Engineer: The target is the phage protein GP46: MDVLIDPTTADYAGQRITTLANAVYLRLKTPLGSYWADPTLGSRLHELQREKDLTRVYTLARQYAEQALVPLIEDGRAQRITVTATRLQPGRCLLHVSVVDQGGVEQIFTHHVKVA

The starting antibody Fv is: VH: EVQLLESGGGLVQPGGSLRLSCAASGFTFSDYDMSWVRQAPGKGLEWVSSIWYNGGDTYYADSVKGRFTISRDNSKNTLYLQMNSLRAEDTAVYYCARRGTPGGGPWVHMDVWGQGTTVTVSS VL: QAVLTQPASLSASPGASASLTCTLRSGFIVALVSIYWYQQKPGSPPQYLLRYETDSNKQQGSGVPSRFSGSKDASANAGILLISGLQSEDEADYYCMILTVSSRVFGGGTKLTVL

Modelled complex:
């Protein structure tokens, strides 16, 4: 049986998979400090649109993504997270995010970041 | 009483090897992630390596990657650190430490520490 | 560049308060991390004191007196361990720690002397 689940009818295992993907997306996409109920939610990735140092910008993208995702390790939803940042094209950074959950299952996420 | 007891330290020449052991008692060892933390003489604490409660994944500080191997035998309640290609910089007291929350739980504080075992790497 | 910087030493009088800082390197944001604090007395292993992320998300270690508390100074990008009502037994080395995705990172430690 496929464990893939309709997003509108989550069960225990499907809720874990859907919740982790949504948590990664939310933490990367949400500007840090913009959610009053949890000011620690989000990332500084949005700041990179104004970063002019193209050498530094990929290092910053990786670091900002890592910092935004550490809470998933601290709260037990993830055991290990690996982030790499690569140049997709001028003005675009591609983040590859590998998340190993507490059951040892790896999920890969990609996230596009506007830079410069 | 929750206890961790390290052994296997000693004097070794550069390039040599040692295997440290950490015997656990007083808790369900297989439920807890474990770590090695070292402290060079007169210096601060340095995290060395961690291993999941079930042995499924391992983590290493950059300073020891490729030289040290963490492992555990849950049937013997024992944590190990195999140290190869030892350098003078590896001279330290090595502590084993238990993560304060069972696997799958939050937070990464190390709540139980052993007494330490001393490794001296010297010509 | 060290990820966490602590002053090497600090002195304070019995009965007073001591404020121990743990400053994160530029590029890290103190608001995003829990700060873990450990005490180490000479000849002994470290002992877990407490974790602080926010006033509503913190944890005191087992048996650790309430006169030990955590906070943050966002303008200094620093975690703070506050020890009030200092006692001679509080003379020790104090380490902060944070989690990164690849590591547990300790500060260099602060030696607190109670005079």
């Amino acid at each position: 049986m496929d464990v893939l689940i309709d997003p509108t009818t989550a069960d225990y295992a499907g809720q874990r998979i859907t919740t982790l993907a949504n948590a990664v997306y939310l933490r990367l996409k949400t500007p840090l400090g913009s959610y009053w109920a949890d000011p620690t939610l989000g990332s500084r990735l949005h700041e990179l649109q104004r970063e002019k140092d193209l050498t530094r910008v990929y290092t910053l993208a990786r670091q900002y993504a890592e910092q935004a995702l550490v809470p998933l390790i601290e709260d037990g939803r993830a055991q290990r997270i690996t982030v790499t940042a690569t140049r997709l094209q001028p003005g675009r950074c591609l983040l590859h995010v590998s998340v190993v959950d507490q059951g040892g299952v790896e999920q890969i996420f990609t996230h596009h970041v506007k830079v410069a | 009483e929750v206890q961790l007891l390290e052994s296997g330290g000693g004097l070794v020449q550069p390039g040599g090897s040692l295997r440290l052991s950490c015997a656990a008692s007083g808790f369900t060892f297989s439920d807890y992630d474990m770590s090695w933390v070292r402290q060079a003489p007169g210096k601060g604490l340095e995290w060395v390596s961690s291993i999941w409660y079930n042995g499924g994944d391992t983590y290493y500080a950059d300073s020891v990657k490729g030289r040290f191997t963490i492992s555990r035998d849950n049937s013997k309640n024992t944590l190990y650190l195999q140290m190869n290609s030892l350098r003078a910089e590896d001279t330290a007291v090595y502590y084993c430490a238990r993560r304060g929350t069972p696997g799958g739980g939050p937070w990464v504080h190390m709540d139980v520490w052993g007494q330490g075992t001393t490794v001296t790497v010297s010509s | 560049q060290a990820v966490l910087t602590q002053p090497a030493s600090l002195s304070a009088s019995p009965g007073a308060s001591a404020s121990l800082t743990c400053t994160l390197r530029s590029g890290f944001i103190v608001a995003l991390v829990s700060i873990y604090w450990y005490q180490q007395k000479p000849g002994s292993p470290p002992q877990y004191l407490l974790r602080y992320e926010t006033d509503s998300n913190k944890q005191q270690g087992s048996g650790v007196p309430s006169r030990f508390s955590g906070s943050k100074d966002a303008s200094a990008n620093a975690g703070i361990l506050l020890i009030s009502g200092l006692q001679s037994e509080d003379e020790a080395d104090y380490y902060c720690m944070i989690l990164t995705v690849s590591s547990r990172v300790f500060g260099g430690g602060t030696k607190l002397t109670v005079l």

How does it sit?

Analyst: All structures and outcomes here are computed predictions, not measurements. Numbering runs sequentially along each chain; antibody residues are marked HC (heavy chain) or LC (light chain), and unmarked residues are the target's. The HC meets strand residues Gln79 and Arg80, the LC lies against helical residues from Glu66 to Glu74 and nearby loops, and both reach Glu74.

Engineer: LC Ile29, in CDR-L1, rests against Arg44. What does LC Ile29 to Ser do?

Analyst: It is predicted to strengthen binding greatly, and this candidate becomes the parent sequence. Serine only grazes Leu32 and Gln67, while LC Leu32 gains contact with Ala68. A smaller residue may let the loop settle against the helix.

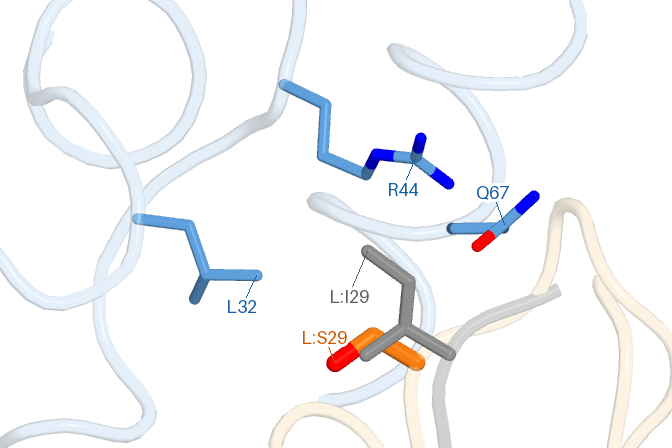
LC Ile29 to Ser, with the old side chain gray, the new one orange, and target Leu32, Arg44 and Gln67 blue. Each close-up shows one of several predicted models, with close polar atoms joined by dashes; some don't hold up in repeat predictions, and the text doesn't count them.

Engineer: What about HC Pro106 to His with LC Leu99 to Trp? The CDR-H3 proline touches Asp75, and the CDR-L3 leucine covers Val70, Ile73 and Glu74.

Analyst: The pair is far inferior by the score and is dropped. No reliable pose emerges, so the new contacts are unknown. Tryptophan may crowd the helix, but either mutation could be responsible.

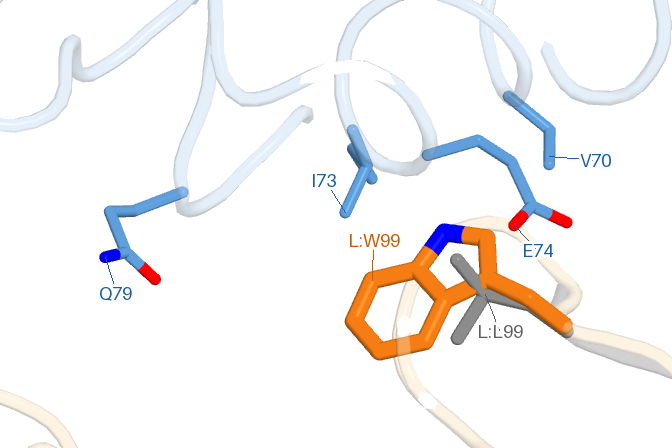
LC Leu99 to Trp, overlaid on the parent's pose beside Val70, Ile73, Glu74 and Gln79.

Engineer: LC Tyr36, in CDR-L1, lies against Glu74 and hydrogen-bonds to it. How does LC Tyr36 to Leu fare?

Analyst: It underperforms in silico, so tyrosine stays. Leucine makes no lasting target contact. LC Ser34 gains a backbone hydrogen bond to Glu74, but HC Trp107 loses its packing there and HC Thr58 its backbone bond to Arg80. Tyrosine's reach and hydroxyl probably suit the carboxylate.

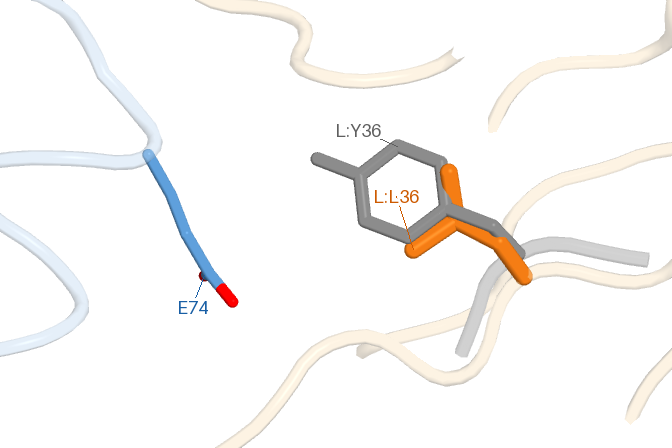
LC Tyr36 to Leu beside Glu74.

Engineer: And LC Leu32 to Trp with LC Leu99 to Phe? The first, in CDR-L1, contacts Leu32, Gln67 and Ala68; the second covers Val70, Ile73 and Glu74.

Analyst: This is computed to be highly unfavorable and is set aside, with no trustworthy pose. Both candidates with an aromatic at LC 99 fare this way, suggesting limited room, though neither isolates that change.

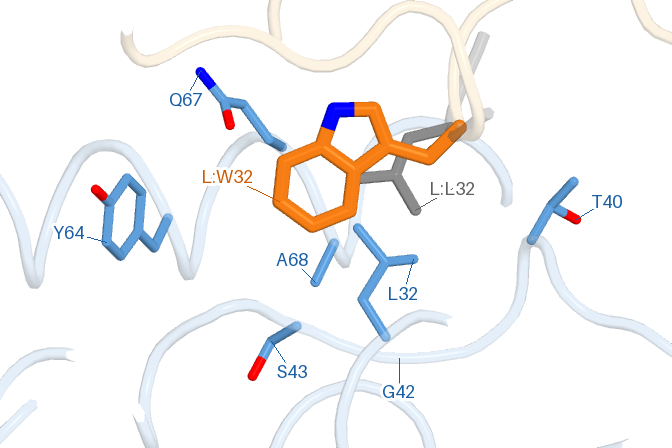
LC Leu32 to Trp among target residues including Leu32, Thr40, Gln67 and Ala68.

Engineer: In CDR-H3, what of HC Trp107 to Tyr with HC Val108 to His? The tryptophan holds Glu74 through packing and a backbone-to-backbone hydrogen bond, while the valine just brushes it.

Analyst: The pair outperforms the parent sequence in silico and is carried forward. Tyrosine keeps both interactions and adds Asp75, while histidine hydrogen-bonds to the Ile73 backbone. These gains may outweigh LC Leu99 losing contact with Val70 and Ile73, but the credit cannot be divided.

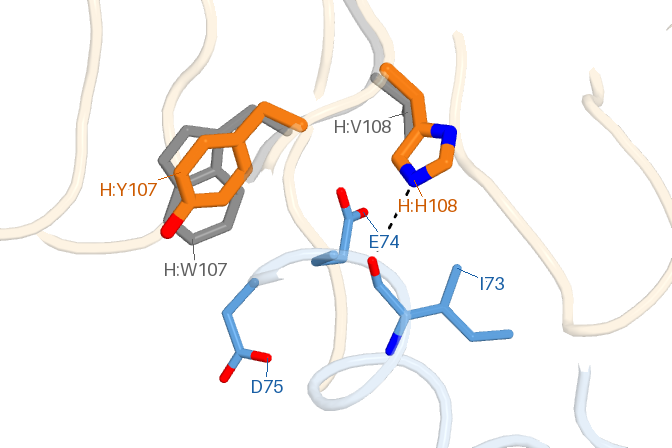
HC Trp107 to Tyr and HC Val108 to His near Ile73, Glu74 and Asp75.

Engineer: In the same loop, the HC Gly104 backbone hydrogen-bonds to Gln102. What follows from HC Gly104 to Asp?

Analyst: It is predicted to be neutral, and glycine remains. Aspartate leans on Gln102 and bonds to Gln79, apparently trading one hydrogen bond for another.

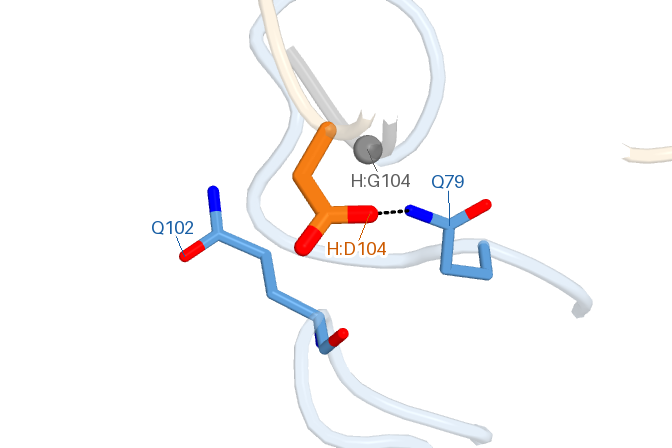
HC Gly104 to Asp with Gln79 and Gln102.

Engineer: How about LC Leu32 to Gln, where leucine touches Leu32, Gln67 and Ala68?

Analyst: It is level by the score and is not kept. Glutamine retains the Leu32 contact and hydrogen-bonds to the backbones of Thr40 and Gly42, while LC Thr54 reaches Pro39. Polar contacts with the loop seem to offset lost helix packing.

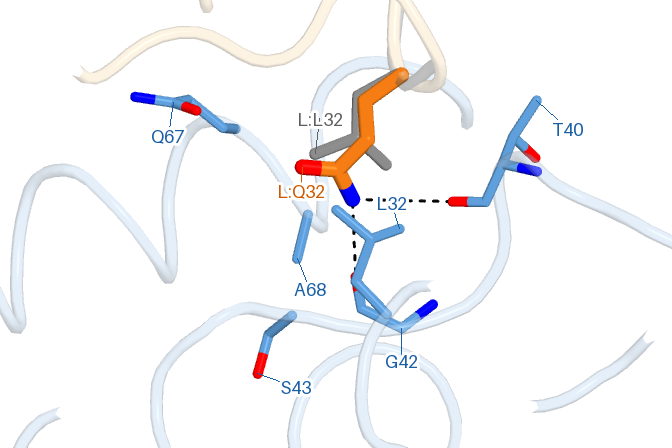
LC Leu32 to Gln near target residues including Leu32, Thr40, Gly42 and Gln67.

Engineer: Take LC Phe28 to Asp with LC Thr100 to Ile. The CDR-L1 ring sits against Gln67, and the CDR-L3 threonine skims Val70.

Analyst: Together they are predicted to weaken binding sharply and are discarded. Aspartate still touches Gln67 and adds a hydrogen bond, while isoleucine only skims Val70, so the contacts do not explain the drop.

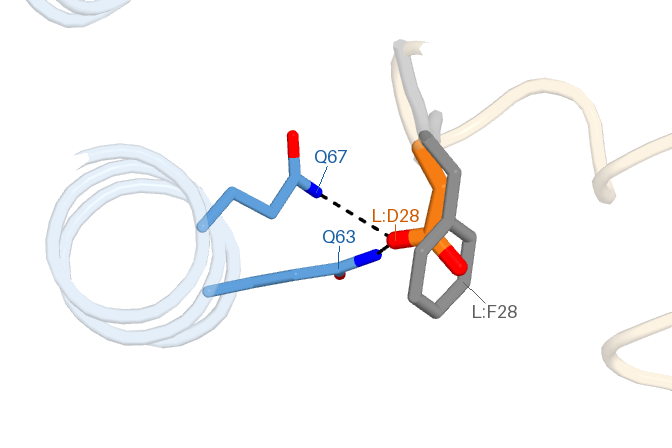
LC Phe28 to Asp beside Gln63 and Gln67.

Engineer: HC Tyr107 contacts Glu74 and Asp75. Does HC Tyr107 to Phe matter?

Analyst: The computed effect is neutral, so tyrosine stays. Phenylalanine preserves the packing and backbone bond with Glu74, although the Asp75 contact and the HC Thr58 bond to Arg80 disappear. The hydroxyl looks dispensable.

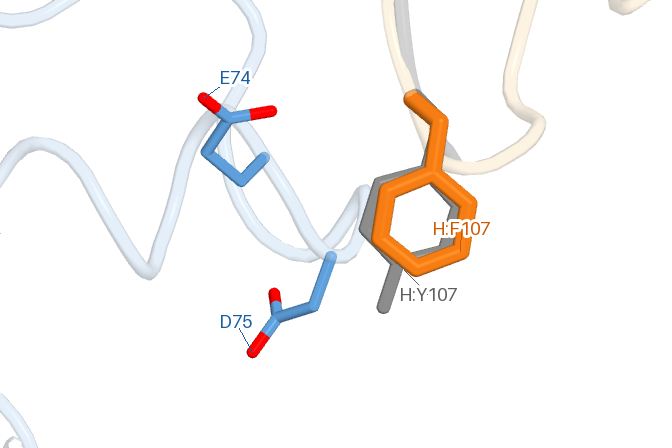
HC Tyr107 to Phe with Glu74 and Asp75.

Engineer: What does LC Leu32 to Asn do at that site by Leu32, Gln67 and Ala68?

Analyst: It roughly matches the parent sequence in silico and is not adopted. Asparagine touches Leu32 and Gln67 and bonds to the Thr40 and Gly42 backbones; LC Ala31 picks up Leu32, and LC Thr54 picks up Pro39. Again an amide appears an even exchange for leucine.

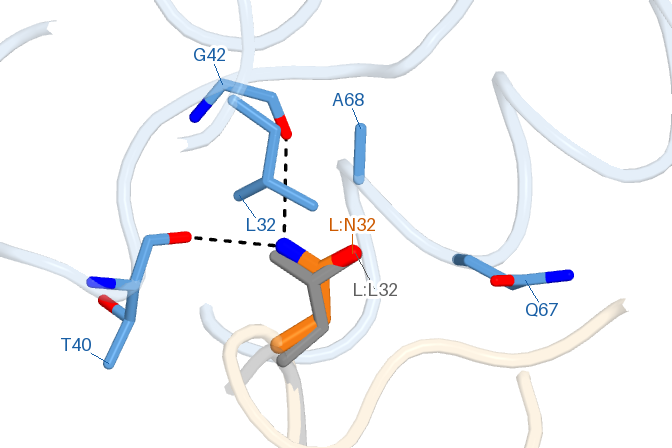
LC Leu32 to Asn amid target Leu32, Thr40, Gly42, Gln67 and Ala68.

Engineer: And HC Pro106 to Ser with LC Leu32 to Tyr, replacing the proline on Asp75 and that same leucine?

Analyst: This candidate is predicted to be deleterious, so the parent sequence stands. Serine keeps the Asp75 contact and bonds to its backbone. Tyrosine retains leucine's partners and bonds to the Gly42 backbone, and LC Ser34 gains a backbone bond to Glu74. Those gains leave the result unexplained; lost proline rigidity or aromatic bulk might be the cost.

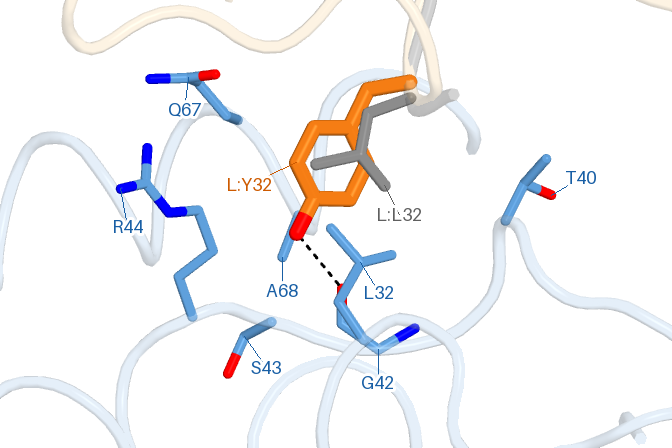
LC Leu32 to Tyr with target residues including Leu32, Gly42, Gln67 and Ala68.

Engineer: Consider HC Trp52 to Arg with LC Val33 to Phe. The CDR-H2 tryptophan rests on Gln79, and the CDR-L1 valine has no stable target contact.

Analyst: The pair is superior by the score and enters the parent sequence. Arginine lies along Gln79 and hydrogen-bonds to it and Gln102. Phenylalanine reaches Gln67 and Val70, and LC Leu99 regains Ile73. The benefit could come from the new bonds, fuller helix coverage, or both.

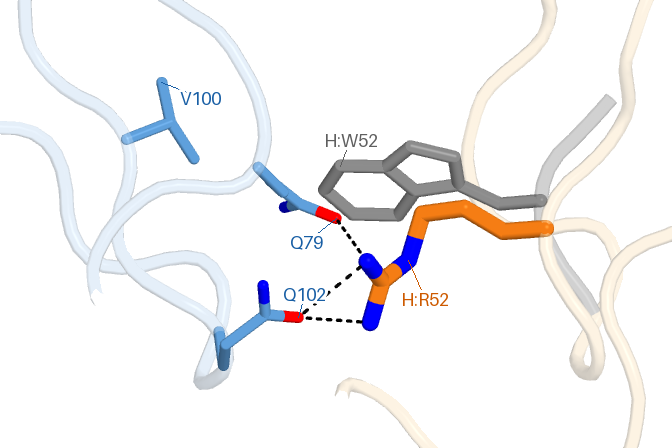
HC Trp52 to Arg near Gln79, Val100 and Gln102.

Engineer: What about HC Arg52 to Lys with LC Gly27 to Ser? Arginine bonds to Gln79 and Gln102, and the CDR-L1 glycine's backbone to Gln67.

Analyst: Predicted binding is about unchanged, and neither mutation is kept. Lysine holds only Gln102, while serine keeps Gln67 and, like LC Ser26, gains a backbone bond to Arg44. The gains and losses may cancel.

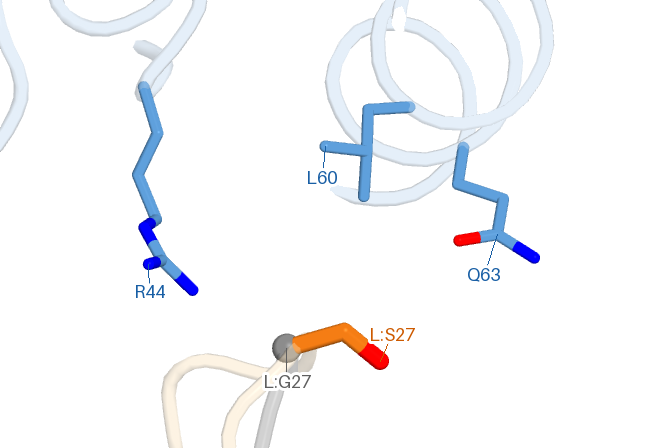
LC Gly27 to Ser with Arg44, Leu60 and Gln63.

Engineer: HC Asp57, in CDR-H2, forms a salt bridge with Arg80. How does HC Asp57 to Glu compare?

Analyst: It is computed to be neutral, so aspartate remains. Glutamate maintains the bridge and touches Gln79, while HC Arg52 loses its bond to Gln102. Either acid's length seems to serve.

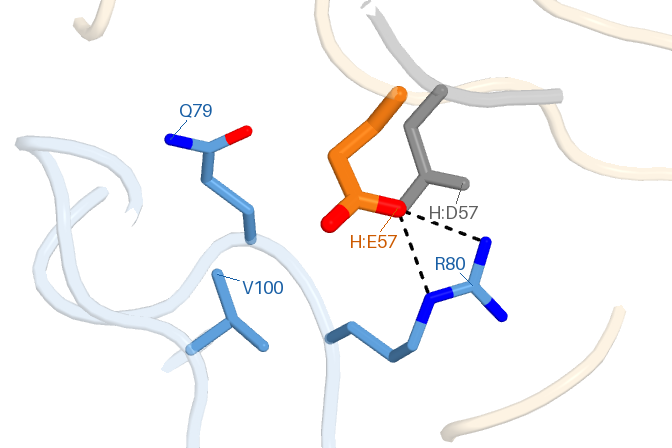
HC Asp57 to Glu beside Gln79, Arg80 and Val100.

Engineer: Which candidate is best overall?

Analyst: The one combining LC Ile29 to Ser, LC Val33 to Phe, HC Trp52 to Arg, HC Trp107 to Tyr and HC Val108 to His. It far outperforms the start in silico, with a confidently predicted interface.

Its sequence is: VH: EVQLLESGGGLVQPGGSLRLSCAASGFTFSDYDMSWVRQAPGKGLEWVSSIRYNGGDTYYADSVKGRFTISRDNSKNTLYLQMNSLRAEDTAVYYCARRGTPGGGPYHHMDVWGQGTTVTVSS VL: QAVLTQPASLSASPGASASLTCTLRSGFSVALFSIYWYQQKPGSPPQYLLRYETDSNKQQGSGVPSRFSGSKDASANAGILLISGLQSEDEADYYCMILTVSSRVFGGGTKLTVL

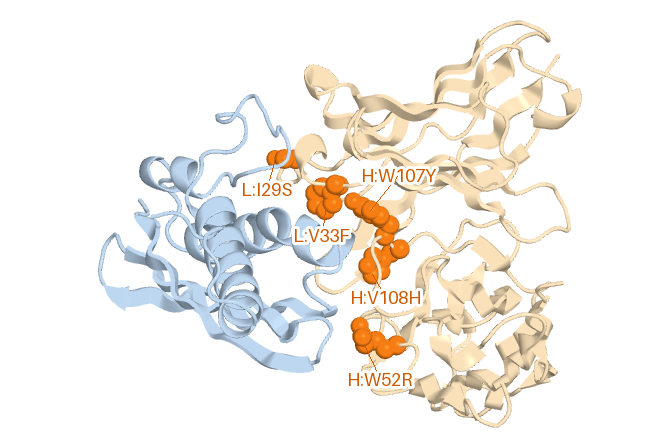
The final complex, with the target pale blue, the binder pale orange and side chains that differ from the start as orange spheres.

Engineer: What does this target want from a binder?

Analyst: The predictions favor surrounding Glu74 with tyrosine at LC 36, an aromatic at HC 107 and leucine at LC 99. They also favor a small residue, serine, at LC 29 near Gln67. On the strand, an acid at HC 57 pairs with Arg80, supported by HC Tyr59. Arginine at HC 52, phenylalanine at LC 33 and histidine at HC 108 add hydrogen bonds or packing, though each is supported only as half of a pair. LC 32 accepts leucine or an amide.

The predictions argue against shortening LC Tyr36 to leucine. From paired mutations only, they also disfavor aromatics at LC 32 or LC 99, replacing HC Pro106, and combining aspartate at LC 28 with isoleucine at LC 100.